# Nanobody variants against methyltransferase-like protein 23

The target is vertebrate methyltransferase-like protein 23, or possibly one domain of it. The site is a largely helical surface with several aromatic and aliphatic side chains.

Target sequence: MYVWPCAVVLAQYLWFHRRSLPGKAVLEIGAGVSLPGIVAAKCGAEVILSDSSELPHCLEMCRQSLEMNNLPRVRVVGLTWGHVCPDLLALPPQDIILASDVFFEPEDFEDILTTVYFLMQKNPKVQLWSTYQC

Starting nanobody: EVQLVESGGGLVQPGGSLTLSCAASGFTFEEFLMAWYRQAPGKKRELVAYIIGGGVSLYMKSVKGRFTISRDNAKNSVYLQMNSLRAEDTAVYYCAAASFVRGLEYWGQGTLVTVSS

Structure prediction before any mutation:
Amino acid sequence: MYVWPCAVVLAQYLWFHRRSLPGKAVLEIGAGVSLPGIVAAKCGAEVILSDSSELPHCLEMCRQSLEMNNLPRVRVVGLTWGHVCPDLLALPPQDIILASDVFFEPEDFEDILTTVYFLMQKNPKVQLWSTYQC
Amino acid sequence: EVQLVESGGGLVQPGGSLTLSCAASGFTFEEFLMAWYRQAPGKKRELVAYIIGGGVSLYMKSVKGRFTISRDNAKNSVYLQMNSLRAEDTAVYYCAAASFVRGLEYWGQGTLVTVSS
């Protein structure tokens, strides 16, 4: 099997399960090119795309991807990972958290998991859909 | 009985255009991610583009703006429109299908594209 990008794998998983997505609240963290989040939105989920507030080029990639896919109502939010910031507090409860390739730099791992923990406090039944390659 | 059959390869001048086609059979086409890969002589096989069942696509940087992947789920076919071709696009192009949920991956035999004066 040839190596496939984690975002593509997660996007296909969403497509396969597309009938369960209408009306679901979905947050993508570390969205970047945002392929999983865009697929979820096209399948009827209520999607928020997010990336680190310290990575403005990644947030701009999210906005560009949304424009190219005619999804102007999908929100893009910058989050300060590891901190309970006003934007994190303001997020509605999520049903699914999407995370592809977010565990790249070891110094970010604790902060990302802290942010996921707070999202779980808003909805203890939230599901984390994550892909990681060795 | 799974088959991916590529066609449309050939010799073309720099700046020219080609359309590659891949006819699929033996699996539930709409559920599978479709992709084009290419392999130039002496190089590793590399991704060109992906497209999922709903039509959302992704391209490698070097082909973005020049190549377009599309699919017709009714005809079980995927296409690669290649415009503004360059010598470095010369390669054998492979159609691929994958379902990560099912753990399945299929490959075609390839079609040669040669970009030369």

Numbering is sequential along each chain and follows no antibody scheme. Every structure and binding outcome here is computed rather than measured.

In the starting model, the nanobody's L33 and F100 lie against target W4 and Q12, while its V101 meets target Y13 and F16. Nanobody E30 pairs with target R18, and nanobody V56 covers target L35, I38, V39 and K42. Each design is compared with its parent, the best design so far. Replacements are always in the nanobody.

## E30V and L33R

The E30V/L33R variant's predicted grip on the target is far looser than before. In the parent's CDR1, E30 forms a salt bridge with target R18, and L33 rests on target W4, V8 and Q12. Valine removes the acid, while arginine brings charge to a mostly nonpolar patch. Either could hurt, but the variant has no reliable pose to examine. The parent stays.

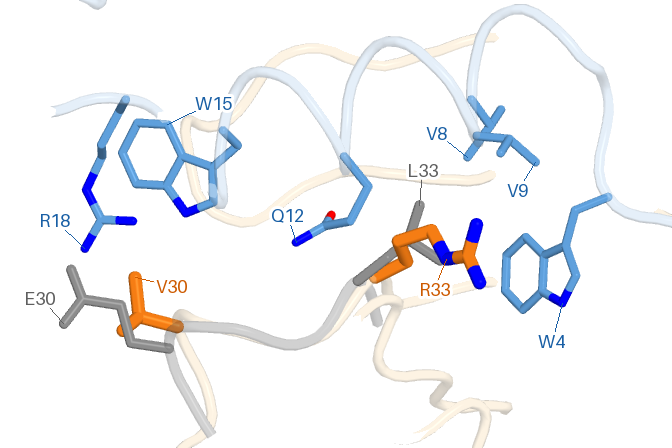
E30V and L33R near target W4, Q12 and R18, with old side chains gray, new ones orange and target residues blue. These views use one predicted model apiece and draw its polar contacts as dashes; the description keeps to bonds found in a majority of the models.

## V101Y

As a result of V101Y, predicted affinity is lost. The CDR3 valine sits against target Y13 and F16, and the tyrosine variant cannot be placed with confidence. The larger, more rigid side chain may fit poorly beside those rings. Valine is retained.

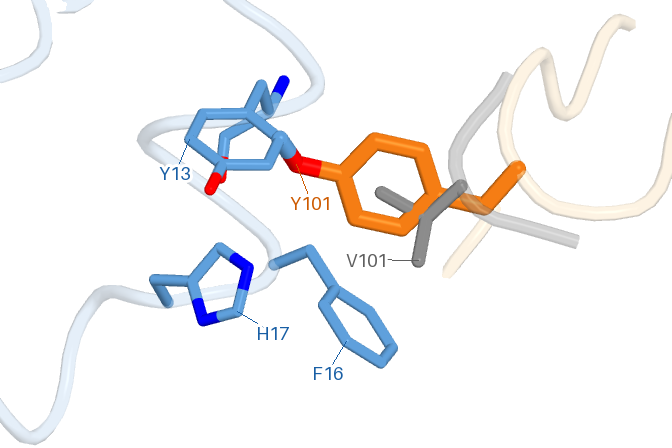
V101Y beside target Y13, F16 and H17.

## S99L

For the S99L variant, the modelled interface binds better. Serine in CDR3 only grazes target Q12, whereas leucine lies against target F16, plausibly shielding the ring from water. Nanobody E31 also gains a salt bridge to target R18. This design becomes the parent.

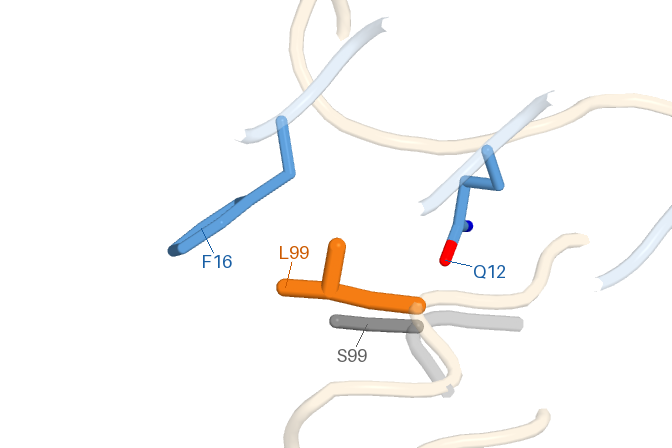
S99L with target Q12 and F16.

## L33I and L99F

With L33I and L99F, the computed grip is much looser. The parent's L33 contacts target W4, V8 and Q12, and its L99 contacts target F16. No dependable pose emerges for the variant. Both replacements remain hydrophobic, suggesting that shape matters at one position or both. Neither is kept.

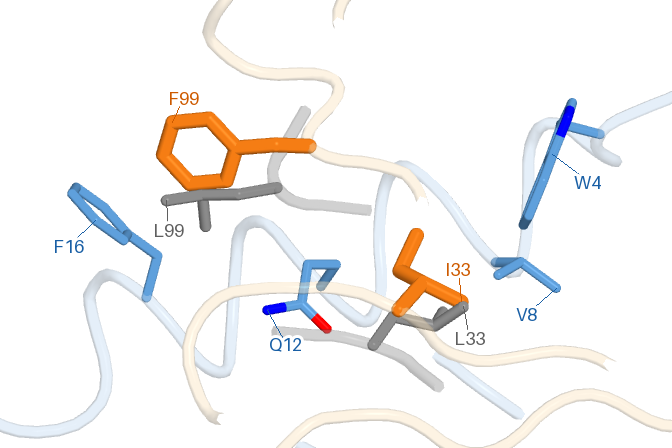
L33I and L99F among target W4, V8, Q12 and F16.

## L99T

L99T brings a large loss of predicted affinity. Threonine is shorter and more polar than leucine, so it probably cannot cover target F16 as well, although the variant's placement is too uncertain to confirm this. Leucine stays.

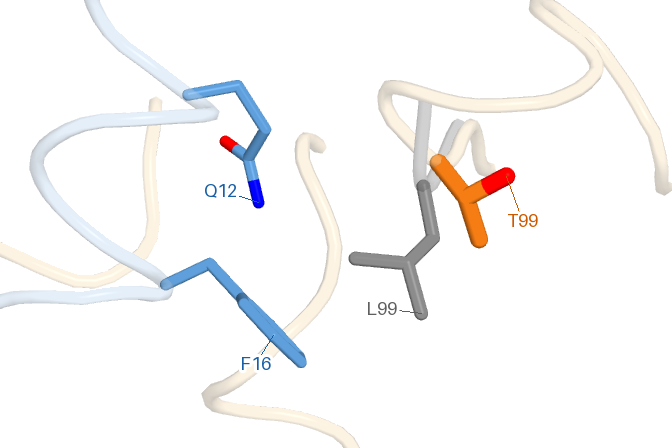
L99T near target Q12 and F16.

## L33W and F100T

The L33W/F100T interface is expected to bind far worse. Both parent side chains meet target W4 and Q12, and F100 in CDR3 also reaches target V9. Tryptophan might crowd this area, or threonine might leave it underfilled. Without a trustworthy pose, the cause remains open. The parent is unchanged.

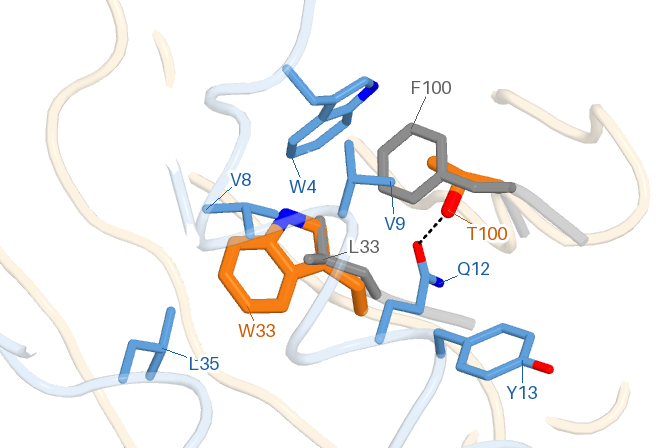
L33W and F100T around target W4, V8, V9 and Q12.

## L33K and Y50T

The L33K/Y50T variant's modelled grip is about as tight as before. Lysine keeps leucine's contacts with target W4, V8 and Q12 and adds a backbone hydrogen bond to the last of these. Its flexible carbon chain may stand in for leucine. In CDR2, threonine touches target V8, as tyrosine does.

Nanobody I52 shifts from target V39 to A11 and Q12, and nanobody F100 trades target W4 and V9 for Y13. The pair is not carried forward.

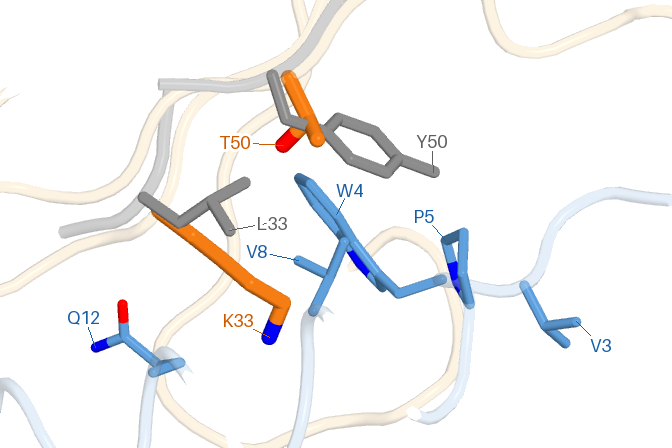
L33K and Y50T with target W4, V8 and Q12.

## I52F and V56N

With I52F and V56N in CDR2, computed affinity falls. Phenylalanine exchanges isoleucine's contact with target V39 for V8, A11, Q12 and L35. Asparagine only brushes target L35, I38 and K42, where valine sits snugly. A polar amide may suit that greasy patch poorly, though the two effects are not separated. The parent stands.

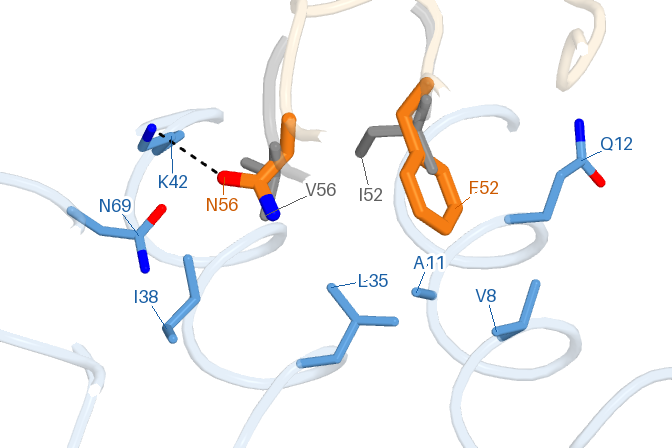
I52F and V56N near target A11, Q12, L35, I38 and K42.

## G54P and A98F

For the G54P/A98F variant, the interface is predicted to bind better. Glycine in CDR2 hardly reaches target W15, while proline rests on both W15 and K42 and may stiffen the loop. In CDR3, phenylalanine keeps alanine's contact with target W4, now offering an aromatic face, and gains a backbone hydrogen bond to target Q12.

Nanobody L47 takes over from A35 against target W4, and nanobody L33 loses target V8 and Q12. Either replacement could account for the improvement, and both enter the parent.

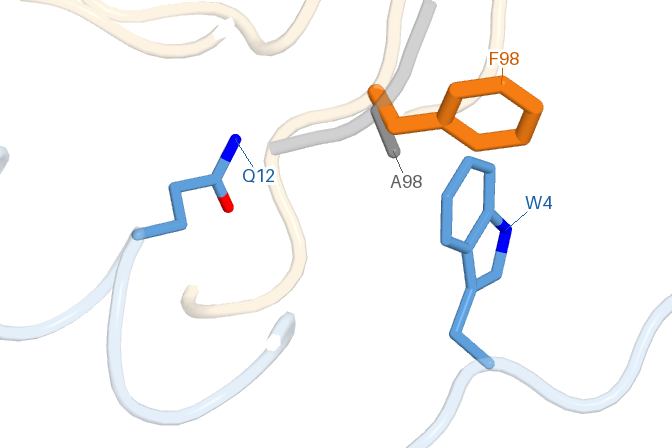
A98F beside target W4 and Q12.

## E30D and P54V

The E30D/P54V variant has a looser predicted grip. Aspartate preserves glutamate's backbone hydrogen bond to target W15 and salt bridge to target R18. Valine keeps proline's contacts with target W15 and K42 and adds V39. However, nanobody E31 loses its bridge to target R18, and nanobody V56 leaves target V39. These indirect losses may explain the decline. Neither replacement is kept.

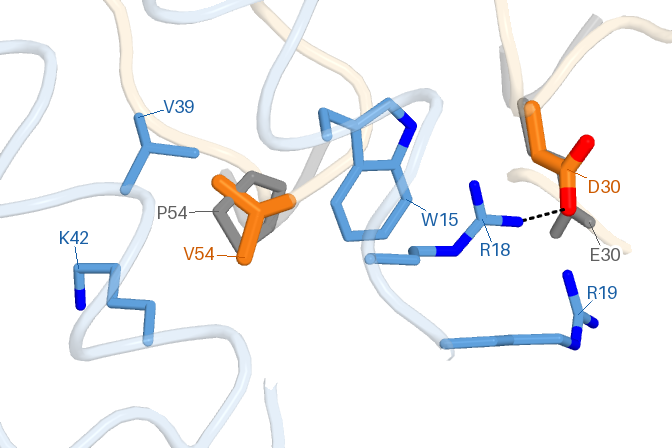
E30D and P54V with target W15, R18, V39 and K42.

## L99K and R102M

As a result of L99K and R102M, much of the modelled affinity is lost. Lysine still lies against target F16, but nanobody V101 loses that ring, and the bridge from nanobody E31 to target R18 breaks. Neither residue at CDR3 position 102 makes a lasting target contact. Charge beside the ring is a plausible cause, though R102M may contribute. The parent stays.

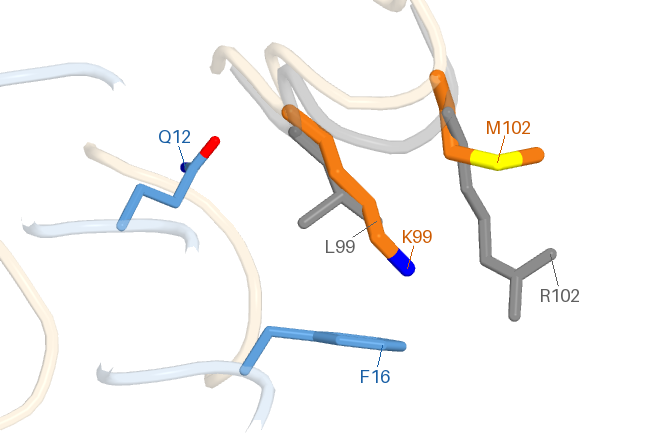
L99K and R102M, shown with target Q12 and F16.

## P54E and R102L

The P54E/R102L interface is computed to bind much like the parent's. Glutamate retains proline's contact with target W15 but loses target K42, despite their opposite charges. Nanobody position 102 still has no steady partner. New contacts from nanobody Y50 and V56 to target L35 and I38, respectively, may compensate. The parent is retained.

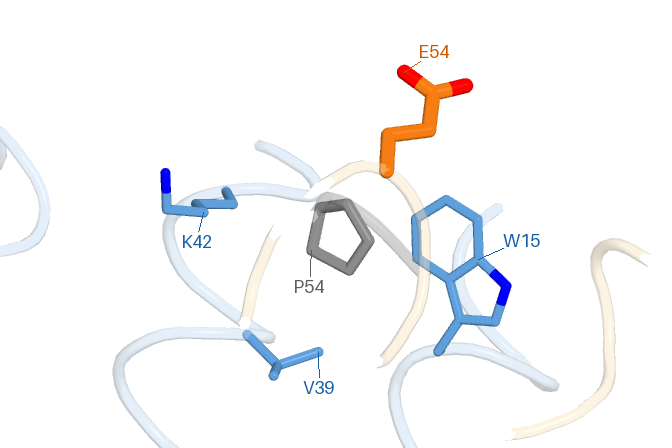
P54E near target W15, V39 and K42.

## P54W

The P54W variant's expected grip is looser. Tryptophan keeps proline's contacts with target W15 and K42 and extends to C43, while nanobody V56 loses target L35. The bulky ring may displace its neighbor. Yet nanobody A35 and Y37 both gain target W4, so the contacts do not clearly explain the result. Proline stays.

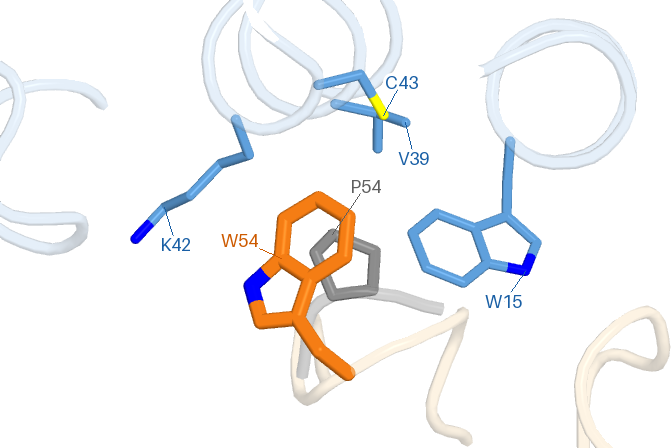
P54W among target W15, V39, K42 and C43.

## L58W and V101L

With L58W and V101L, predicted affinity is gained. Leucine meets target Y13 and F16, as valine does, and may fit them more closely without tyrosine's bulk. CDR2 position 58 has no persistent target contact before or after. Nanobody F100 gains target V8, while nanobody V56 loses target V39. These modest shifts leave the source of the gain unclear. Both replacements join the parent.

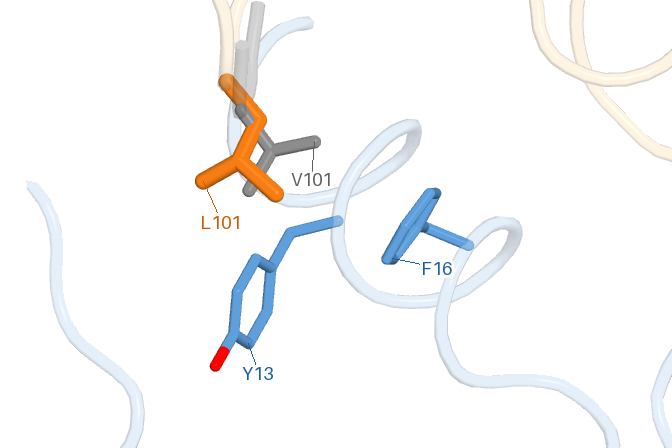
V101L beside target Y13 and F16.

## G53L and F100Y

For the G53L/F100Y variant, the modelled interface binds far worse. Glycine in CDR2 only skims target W15, whereas leucine occupies target W15 and V39, both of which nanobody P54 loses. Tyrosine keeps target V9 and the backbone hydrogen bond to Q12, but gives up phenylalanine's packing against target W4, V8 and Q12. Crowding in CDR2, the added hydroxyl or both may be responsible. The parent stands.

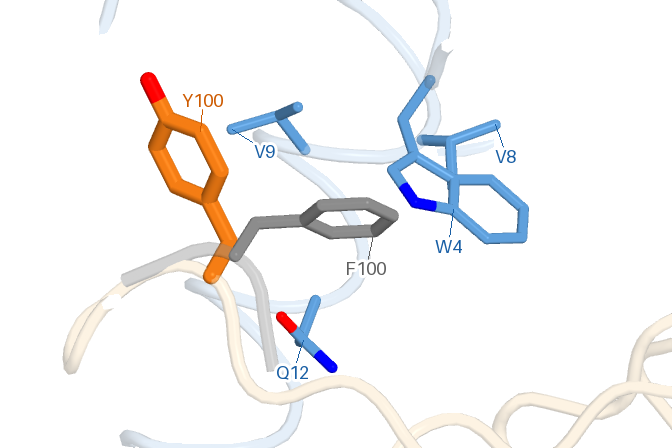
F100Y with target W4, V8, V9 and Q12.

## L33I and F100S

The L33I/F100S variant's computed grip is far looser. Isoleucine keeps leucine's contact with target W4 and adds Q12. Serine retains the backbone hydrogen bond to target Q12 and makes another, but phenylalanine's packing against target W4, V8, V9 and Q12 disappears. Nanobody L101 also loses target F16. The new bond probably cannot repay the lost nonpolar burial, although L33I may share the blame. Neither is kept.

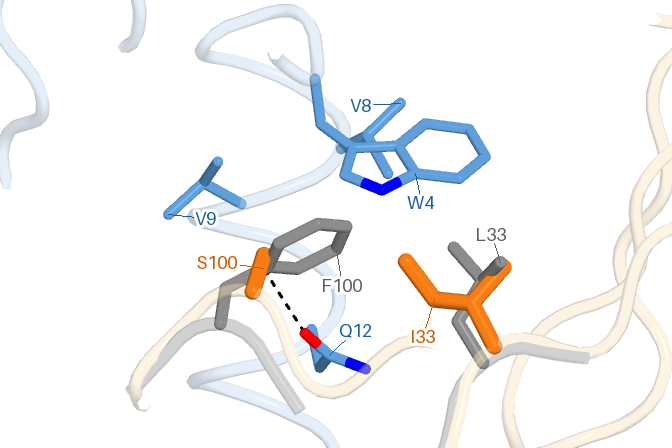
L33I and F100S around target W4, V8, V9 and Q12.

## S99L, G54P, A98F, L58W and V101L together

The best design of the series carries these five replacements. It is predicted to bind far better than the start, with a confidently modelled interface.

Final nanobody: EVQLVESGGGLVQPGGSLTLSCAASGFTFEEFLMAWYRQAPGKKRELVAYIIGPGVSWYMKSVKGRFTISRDNAKNSVYLQMNSLRAEDTAVYYCAAFLFLRGLEYWGQGTLVTVSS

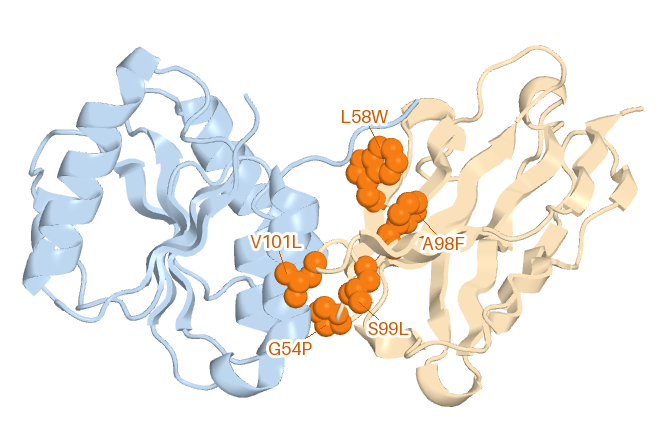
The whole final complex, with the target pale blue, the nanobody pale orange and side chains that differ from the start as orange spheres.

## What the target wants from a binder

The predictions favor a hydrophobic CDR3. Nanobody F98 and F100 cover target W4 and form backbone hydrogen bonds to target Q12, with nanobody L33, L47 and Y50 also surrounding the tryptophan. Near target Y13 and F16, they favor aliphatic side chains at nanobody positions 99 and 101. Leucine at 99 has the most direct support, while threonine there and tyrosine at 101 each weaken predicted binding alone.

In CDR2, the favored design uses compact nonpolar residues: I52 against target A11 and Q12, P54 against target W15, V39 and K42, and V56 against target L35 and I38. In CDR1, the acidic E30 and E31 both pair with target R18.

The predictions argue against tryptophan at nanobody position 54. Less directly, since the evidence comes from paired replacements, they also discourage replacing F100, putting a polar residue at 56 or adding charge at 99.